# Designing an antibody against the bL12 C-terminal domain fold

The target was a protein annotated as containing the C-terminal domain of large ribosomal subunit protein bL12.

Target sequence: MEGEYFALVCDGVPILVVLTDTGPNLLEAVKVVSRHTGLSLWHSKLLLGDLPATLLDDVTGDRAERLITDLRTVGAAAEIRYR

The binder was an antibody Fv, with a heavy chain (HC) and a light chain (LC).

Starting design: VH: EVQLVQSGPELKKPGASVKVSCKASGYTSTIYEMNWVRQAPGQGLEWMGWIFVAKGLITYADDFKGRFVFSLDTSVSTAYLQISSLKAEDTAVYYCERGGIEVNWGQGTLVTVSS VL: DIQVTQSPSSLSASVGDRVTITCITSTDDVFEHNWYQQKPGKVPKLLISGDFTLQPGVPSRFSGSGSGTDFTLTISSLQPEDVATYYCLQHYEPLMTFGQGTKVEIK

Predicted structure:
Amino acid sequence: MEGEYFALVCDGVPILVVLTDTGPNLLEAVKVVSRHTGLSLWHSKLLLGDLPATLLDDVTGDRAERLITDLRTVGAAAEIRYR
Amino acid sequence: EVQLVQSGPELKKPGASVKVSCKASGYTSTIYEMNWVRQAPGQGLEWMGWIFVAKGLITYADDFKGRFVFSLDTSVSTAYLQISSLKAEDTAVYYCERGGIEVNWGQGTLVTVSS
Amino acid sequence: DIQVTQSPSSLSASVGDRVTITCITSTDDVFEHNWYQQKPGKVPKLLISGDFTLQPGVPSRFSGSGSGTDFTLTISSLQPEDVATYYCLQHYEPLMTFGQGTKVEIK
């Protein structure tokens, strides 16, 4: 019951979105990342240079799901991680 | 809403040093880029370099390698620009700017170097 | 080594005129291109980002275009509130370079 009580009163467990595979179209993945992070295209490319890469580190599940969906459309892969 | 608040104006003599601070608020993420931009009185914008906070990387424009040092204290979300061996031509407004497609500018810090 | 040449350095036009500002780089390896507006006494403001995307709140009379080494900011119908200096910013691995600026005034 302690764990369930903790979940009920603990708002906003931090969600991370971590890129694991840039896919076949690096530039398209960079554009998706830039759009969702607000980073410039160049800094988005720099971020993706070392996988796994944390793309979002304090977001809602909806934002995380939208990013993962958009990445999938360009052949990239990302996952949600909990802190 | 993201805000960048810079330290106040500085009046210095040639040969002195100055440290300009740029405190970010409204950020909860470490995944951003910070630029420093200079504007001398009546002149255009000059890009000085960036800090990529996510990776702890720093780049300087060629004209700003040497006497200009960027640093970052993530514990207080503050970026710093230090200028050593000040010269009269360093007189300018210095801006910090959160770069990328979600751009925010600090209000600018006037540094005046006068003998 | 990158050079960015912005033209004209200044212009004066009437309300309603079409205004065109160009930015030419010494290389076609520009990864990203931005346009900034700086009104007198104010901090600069981003108008157009990398892929010619108009920023939120920027009037639709502003547009960007270009490819290779040549990039253009267009104001389709100049308004009094558009009096400002305009800067292009070129993003070339890992450096950035501002154009020297274009001062726009009303006749």

The site centred on the target's T37 to L47 stretch, where a loop led into a helix, and extended to a strand and loop around L55 to D58. Numbering runs sequentially along each chain, and residues without an HC or LC label belong to the target.

Nothing here was measured: every structure and outcome was computed. Each design was built on the best one so far, called the reference, and compared with it.

## The heavy chain at S40 and D57

The first design was HC T30->S/E33->D/I101->L. HC T30 had hydrogen-bonded to D57, HC E33 to S40 and H43, and HC I101 to the backbone of G38. The reference was predicted to remain the better binder. Serine kept the D57 bonds and leucine bonded to the T37 backbone instead, while aspartate held H43 but lost S40. The shorter acid may have lacked reach, although no swap was tested alone.

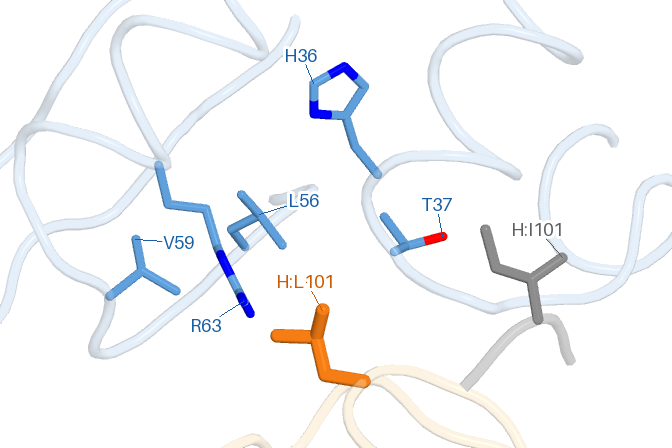
HC I101->L near target T37, V59 and R63, with the old binder overlaid on the new pose (old side chain gray, new orange, target blue). Only one of the repeated predictions is pictured each time, with dashes for its possible hydrogen bonds; the description keeps to bonds found in a majority of the models.

## The light chain around W42

LC P94->E replaced a CDR-L3 proline that lay against W42. Predicted affinity was higher, and this design became the reference. Glutamate also packed on W42, so the contacts did not explain the gain; removing proline may have let the loop settle differently.

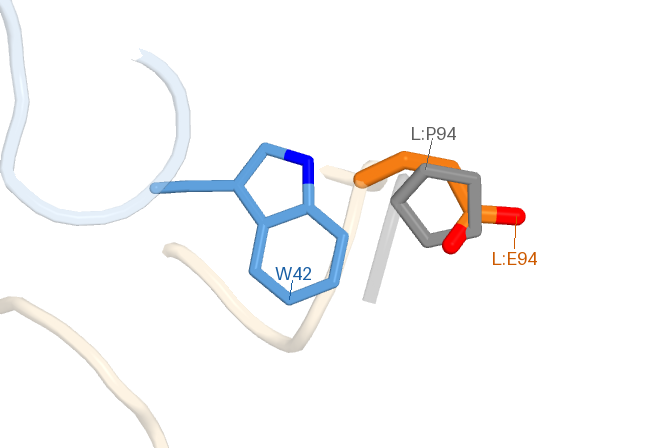
LC P94->E beside target W42.

LC F31->M changed an aromatic residue resting on L41 and W42. Binding was expected to stay about the same, and the swap was not kept. Methionine touched both residues, suggesting that a flexible hydrophobic chain could stand in for the ring.

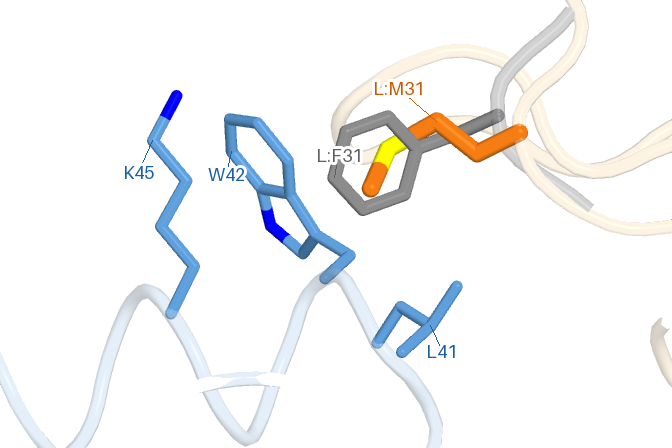
LC F31->M with target L41, W42 and K45.

LC E93->V altered another neighbour of W42. The modelled interface was about as good as that of the reference, which stayed. Valine still met the tryptophan, so the acid group seemed dispensable.

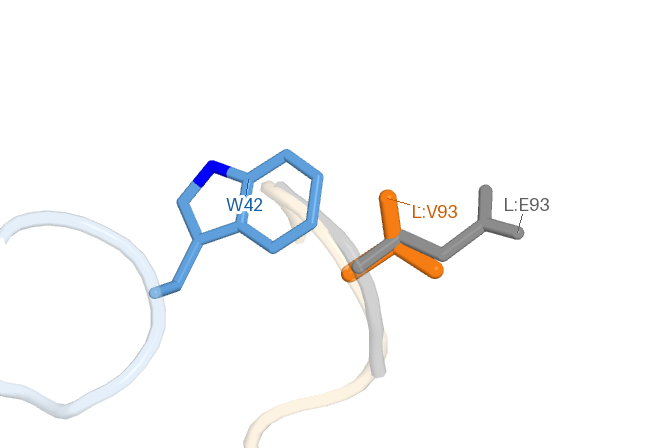
LC E93->V next to target W42.

## The heavy-chain loops along G38 and L39

HC G100->N added a side chain where a CDR-H3 glycine had grazed G38, L39 and S40. The change decreased predicted affinity. Asparagine made only slight contact with T37 and G38, and HC I101 and HC E102 lost their backbone hydrogen bonds to G38. Glycine allows tight spacing and unusual backbone angles, either of which this loop may have needed.

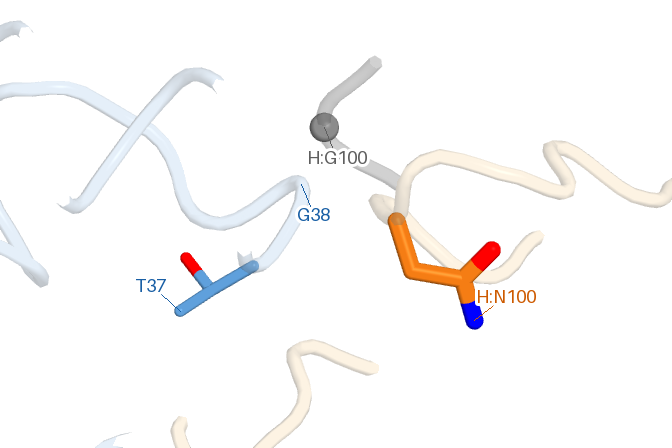
HC G100->N near target T37 and G38, with the old binder overlaid on the new pose.

Next came HC Y27->E/S29->T/F52->S. HC Y27 had no consistent contact, HC S29 bonded to D57, and HC F52 covered L39, H43, L46 and L47. The reference was predicted to be by far the better binder. The variant could not be placed reliably on the target. Removing a ring from that largely hydrophobic patch was a plausible cause, but the other swaps could have contributed.

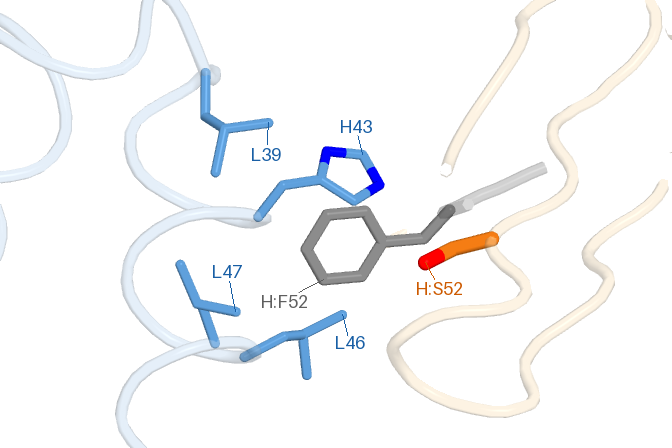
HC F52->S with target L39, H43, L46 and L47, the variant overlaid on the earlier pose.

HC G99->K replaced a glycine that just brushed G38. Computed affinity was higher, making this the new reference. Lysine itself only skimmed G38 and L39. However, HC E33 gained packing on L39 and S40, and HC W50 on S40, while the CDR-H3 backbone bonds to G38 disappeared. The benefit was probably indirect, through a shift in fit.

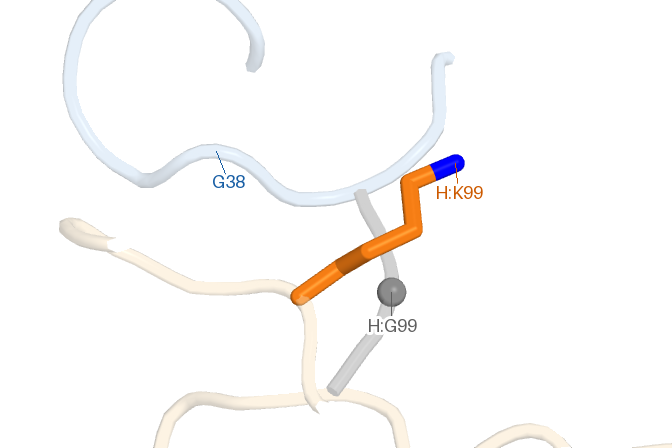
HC G99->K near target G38, with the old binder overlaid on the new pose.

## The light-chain edge at L41 and W42

LC E93->K reversed the charge of a residue lying against W42. Modelled binding stayed about the same, as did the reference. Lysine kept that contact, and a few lost elsewhere, including the bond from HC T28 to D58, carried no evident net cost.

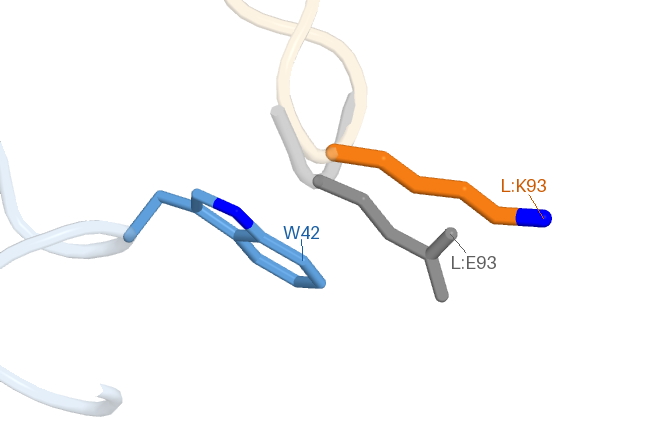
LC E93->K beside target W42.

LC E93->M put an uncharged chain in place of the same glutamate. The predicted interface was comparable to the reference's, and the swap was dropped. Methionine also rested on W42, and its added hydrophobicity apparently earned nothing.

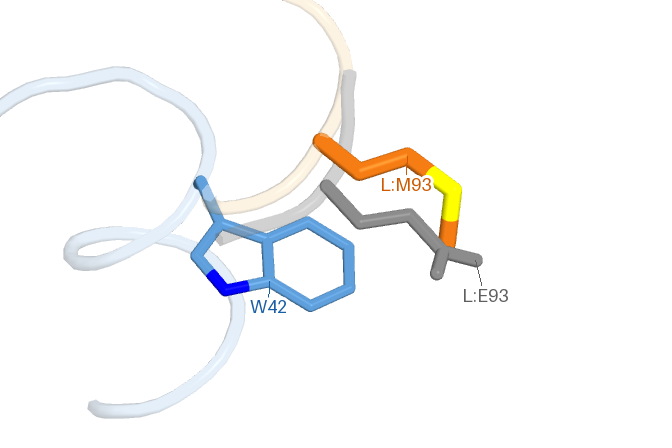
LC E93->M against target W42.

LC E93->W brought a large ring to this W42 contact. It did not appreciably alter computed affinity and was not retained. The two tryptophans packed together, but the position seemed indifferent to size as well as charge.

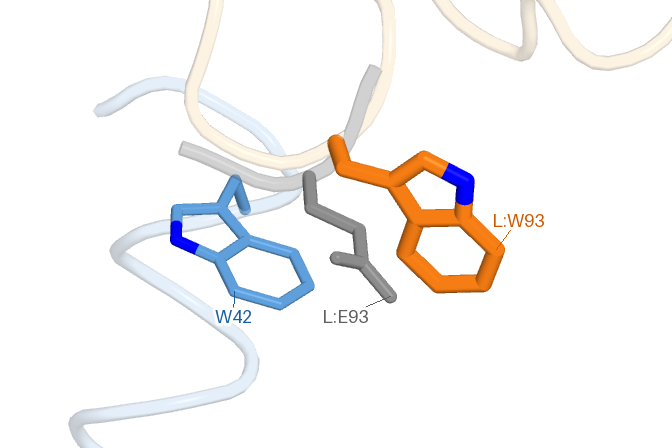
LC E93->W alongside target W42.

LC F31->R placed a charge where phenylalanine had covered L41 and W42. The design was predicted to match the reference, which stood. Arginine only grazed L27 and L41, and LC D51 lost its salt bridge to K31. As with methionine, the result suggested that the ring was not essential.

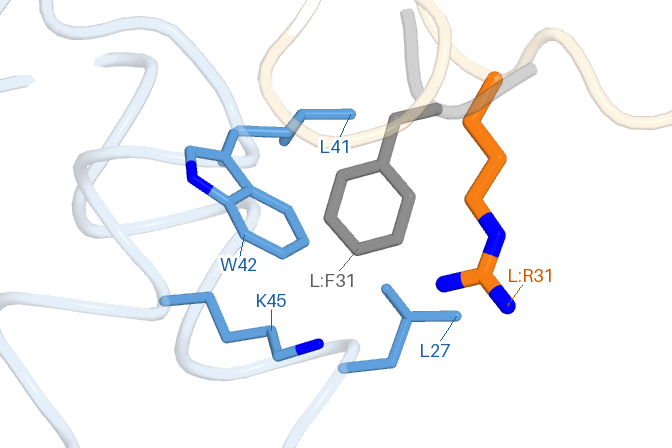
LC F31->R among target L27, L41, W42 and K45.

## CDR-H3 at T37 and CDR-H1 at D57

HC G100->D replaced the glycine that now lightly touched T37 and G38. Predicted affinity was lower than the reference's. Aspartate gained no firm contact, and HC I31 lost its packing on T37 and L39.

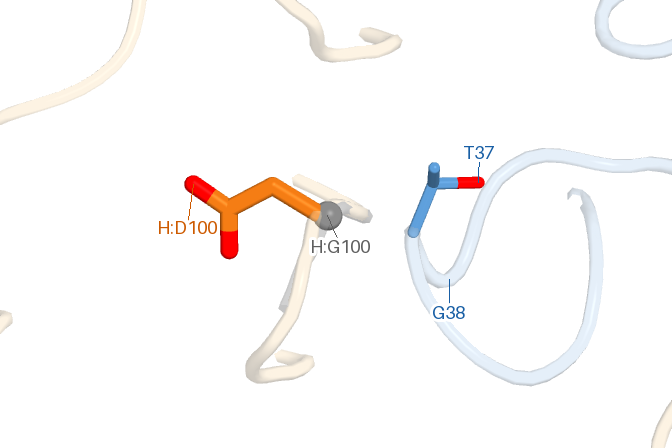
HC G100->D near target T37 and G38.

HC G100->E tried a longer acid beside the same two residues. Binding was expected to weaken. Glutamate made equally slight contact, and HC I31 suffered the same losses. Since neutral asparagine had also fared worse, crowding or backbone strain was a likelier explanation than charge alone.

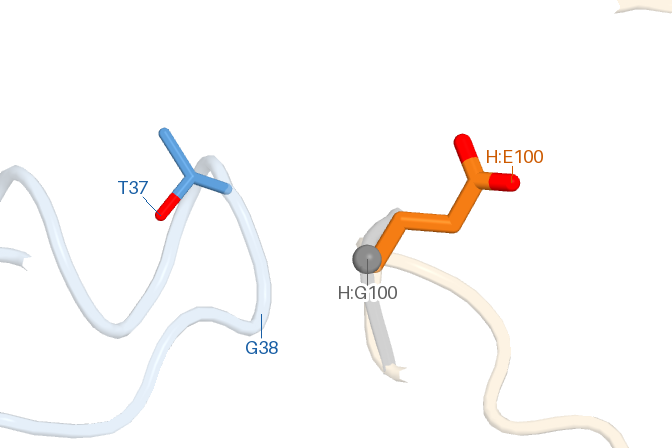
HC G100->E by target T37 and G38.

In HC T30->I/K99->F/G100->S, the threonine had bonded to D57 through both backbone and side chain, while the other two residues had skimmed the T37 to L39 stretch. The modelled interface was far worse than the reference's. Isoleucine, lacking a hydroxyl, kept only the backbone bond, and both CDR-H3 contacts remained slight. Losing the glycine may again have mattered, but the effects could not be separated.

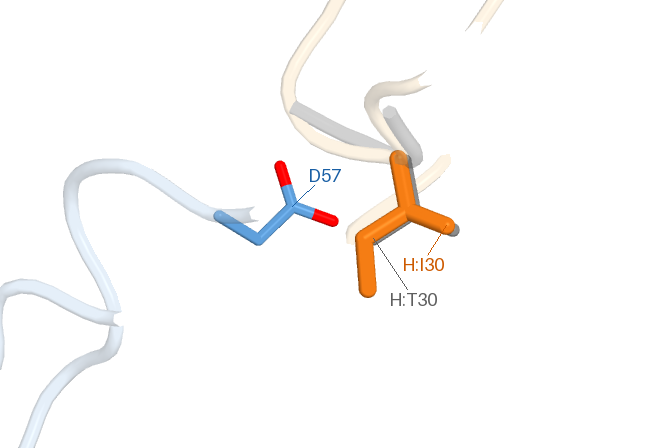
HC T30->I facing target D57.

HC S29->Y/Y32->V was combined with LC E93->W. The old residues had, respectively, bonded to D57, brushed L39 and packed on W42. Predicted affinity was essentially unchanged, so the reference stayed. Tyrosine packed on D57 and D58 and bonded to the D58 backbone, while the other two positions kept their contacts. HC T28 and HC T30 lost their hydrogen bonds, perhaps offsetting what tyrosine added.

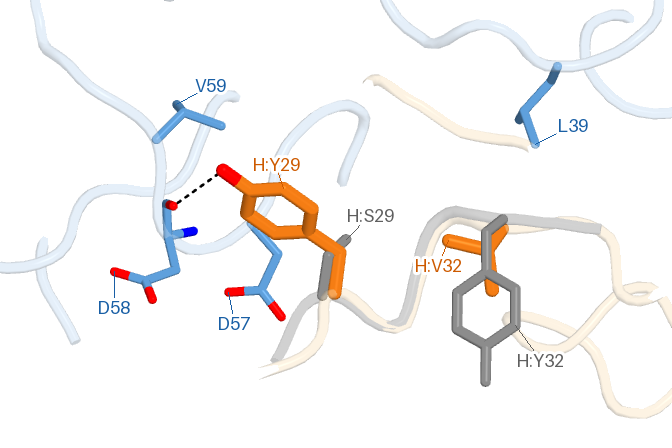
HC S29->Y/Y32->V with target L39, D57, D58 and V59.

## The rim and flanks of the site

HC A54->P/I58->L with LC M96->G changed residues that had no persistent target contact. This design was predicted to outperform the reference and replaced it. Proline just reached L47, the other two still made no lasting contact, and some packing elsewhere was lost. The contacts did not account for the gain. Loop shape may have, but no single swap could be credited.

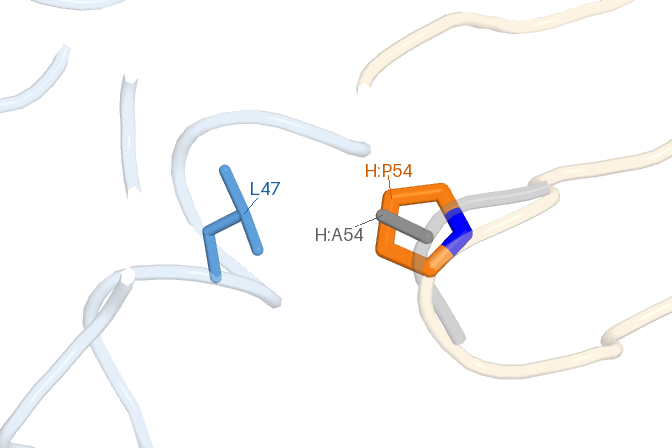
HC A54->P near target L47.

LC G50->R replaced a CDR-L2 glycine that had grazed S34 and L41. Computed affinity was similar, and the swap was not adopted. Arginine hydrogen-bonded to S34 and packed on S34 and G38, but LC D51 lost its salt bridge to K31. The gains and the loss may have cancelled.

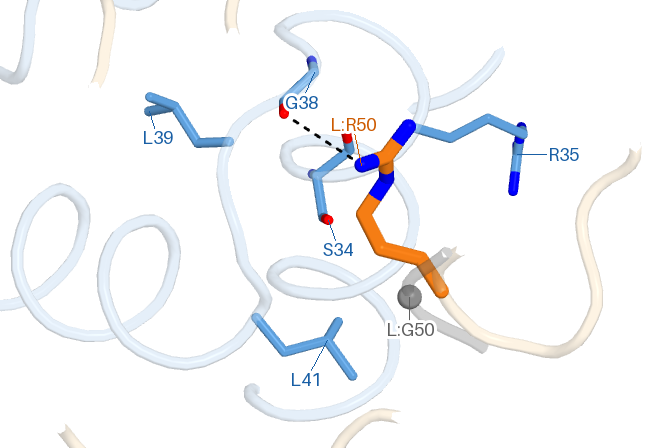
LC G50->R with target S34, R35, G38, L39 and L41.

HC S29->Q/I101->K was paired with LC E32->R. HC S29 had bonded to D57, while HC I101 had bonded to the T37 backbone and packed on R63. LC E32 had rested on S40 and L41 and bonded to the L41 backbone. Binding was predicted to weaken greatly. Glutamine bonded to the D57 backbone, lysine kept its backbone bond but brought positive charge close to R63, and arginine hardly reached L41. Repulsion and the lost L41 bond were both plausible causes, though neither was isolated.

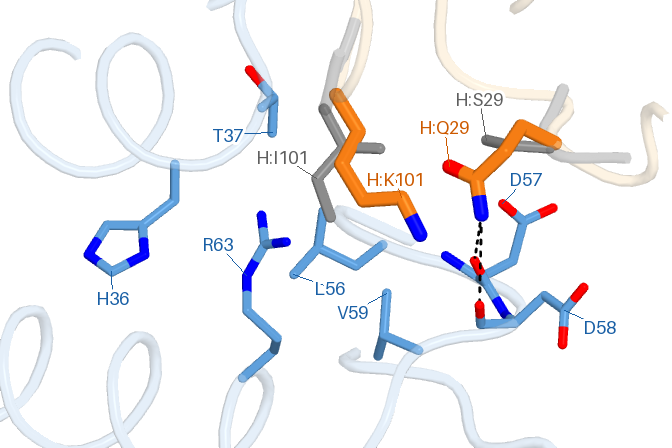
HC S29->Q/I101->K near target T37, D57, V59 and R63.

## What the target wants from a binder

The best design carried HC A54->P/I58->L/G99->K and LC P94->E/M96->G. It was predicted to bind far better than the start, with a confidently modelled interface.

Final design: VH: EVQLVQSGPELKKPGASVKVSCKASGYTSTIYEMNWVRQAPGQGLEWMGWIFVPKGLLTYADDFKGRFVFSLDTSVSTAYLQISSLKAEDTAVYYCERKGIEVNWGQGTLVTVSS VL: DIQVTQSPSSLSASVGDRVTITCITSTDDVFEHNWYQQKPGKVPKLLISGDFTLQPGVPSRFSGSGSGTDFTLTISSLQPEDVATYYCLQHYEELGTFGQGTKVEIK

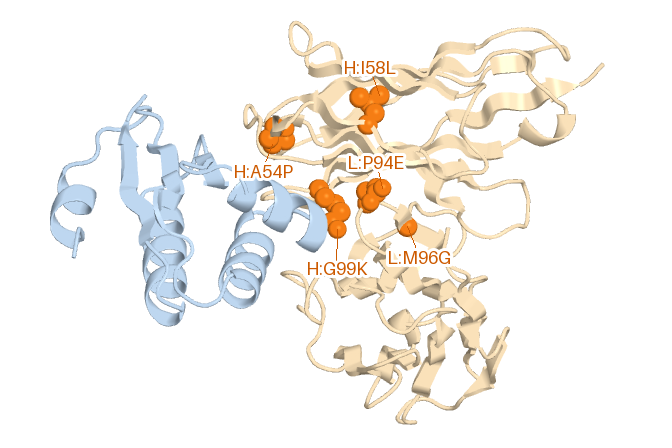
The final complex, with the target pale blue, the binder pale orange and side chains that differ from the start as orange spheres.

The predictions favored a polar centre with aromatic packing beside it. HC E33 bonded to S40 and H43, and LC E32 to the L41 backbone. HC F52 covered L39, H43, L46 and L47, supported by HC W50 on S40 and H43 and by HC I31 on L39 and L55. At the edges, small hydroxyl residues at HC 28 to 30 met D57 and D58, HC K55 paired with D50, and LC D51 paired with K31. These roles rested on modelled contacts and combined swaps, since none was tested singly.

Single swaps gave firmer guidance. The predictions favored glutamate over proline at LC 94, lysine over glycine at HC 99, and glycine at HC 100. LC 31 and LC 93 tolerated varied side chains without gain.

The clearest thing to avoid was a side chain at HC 100. More tentatively, the predictions argued against shortening HC E33, shrinking HC F52, reversing the charge of LC E32, or placing a positive charge beside the target's R63.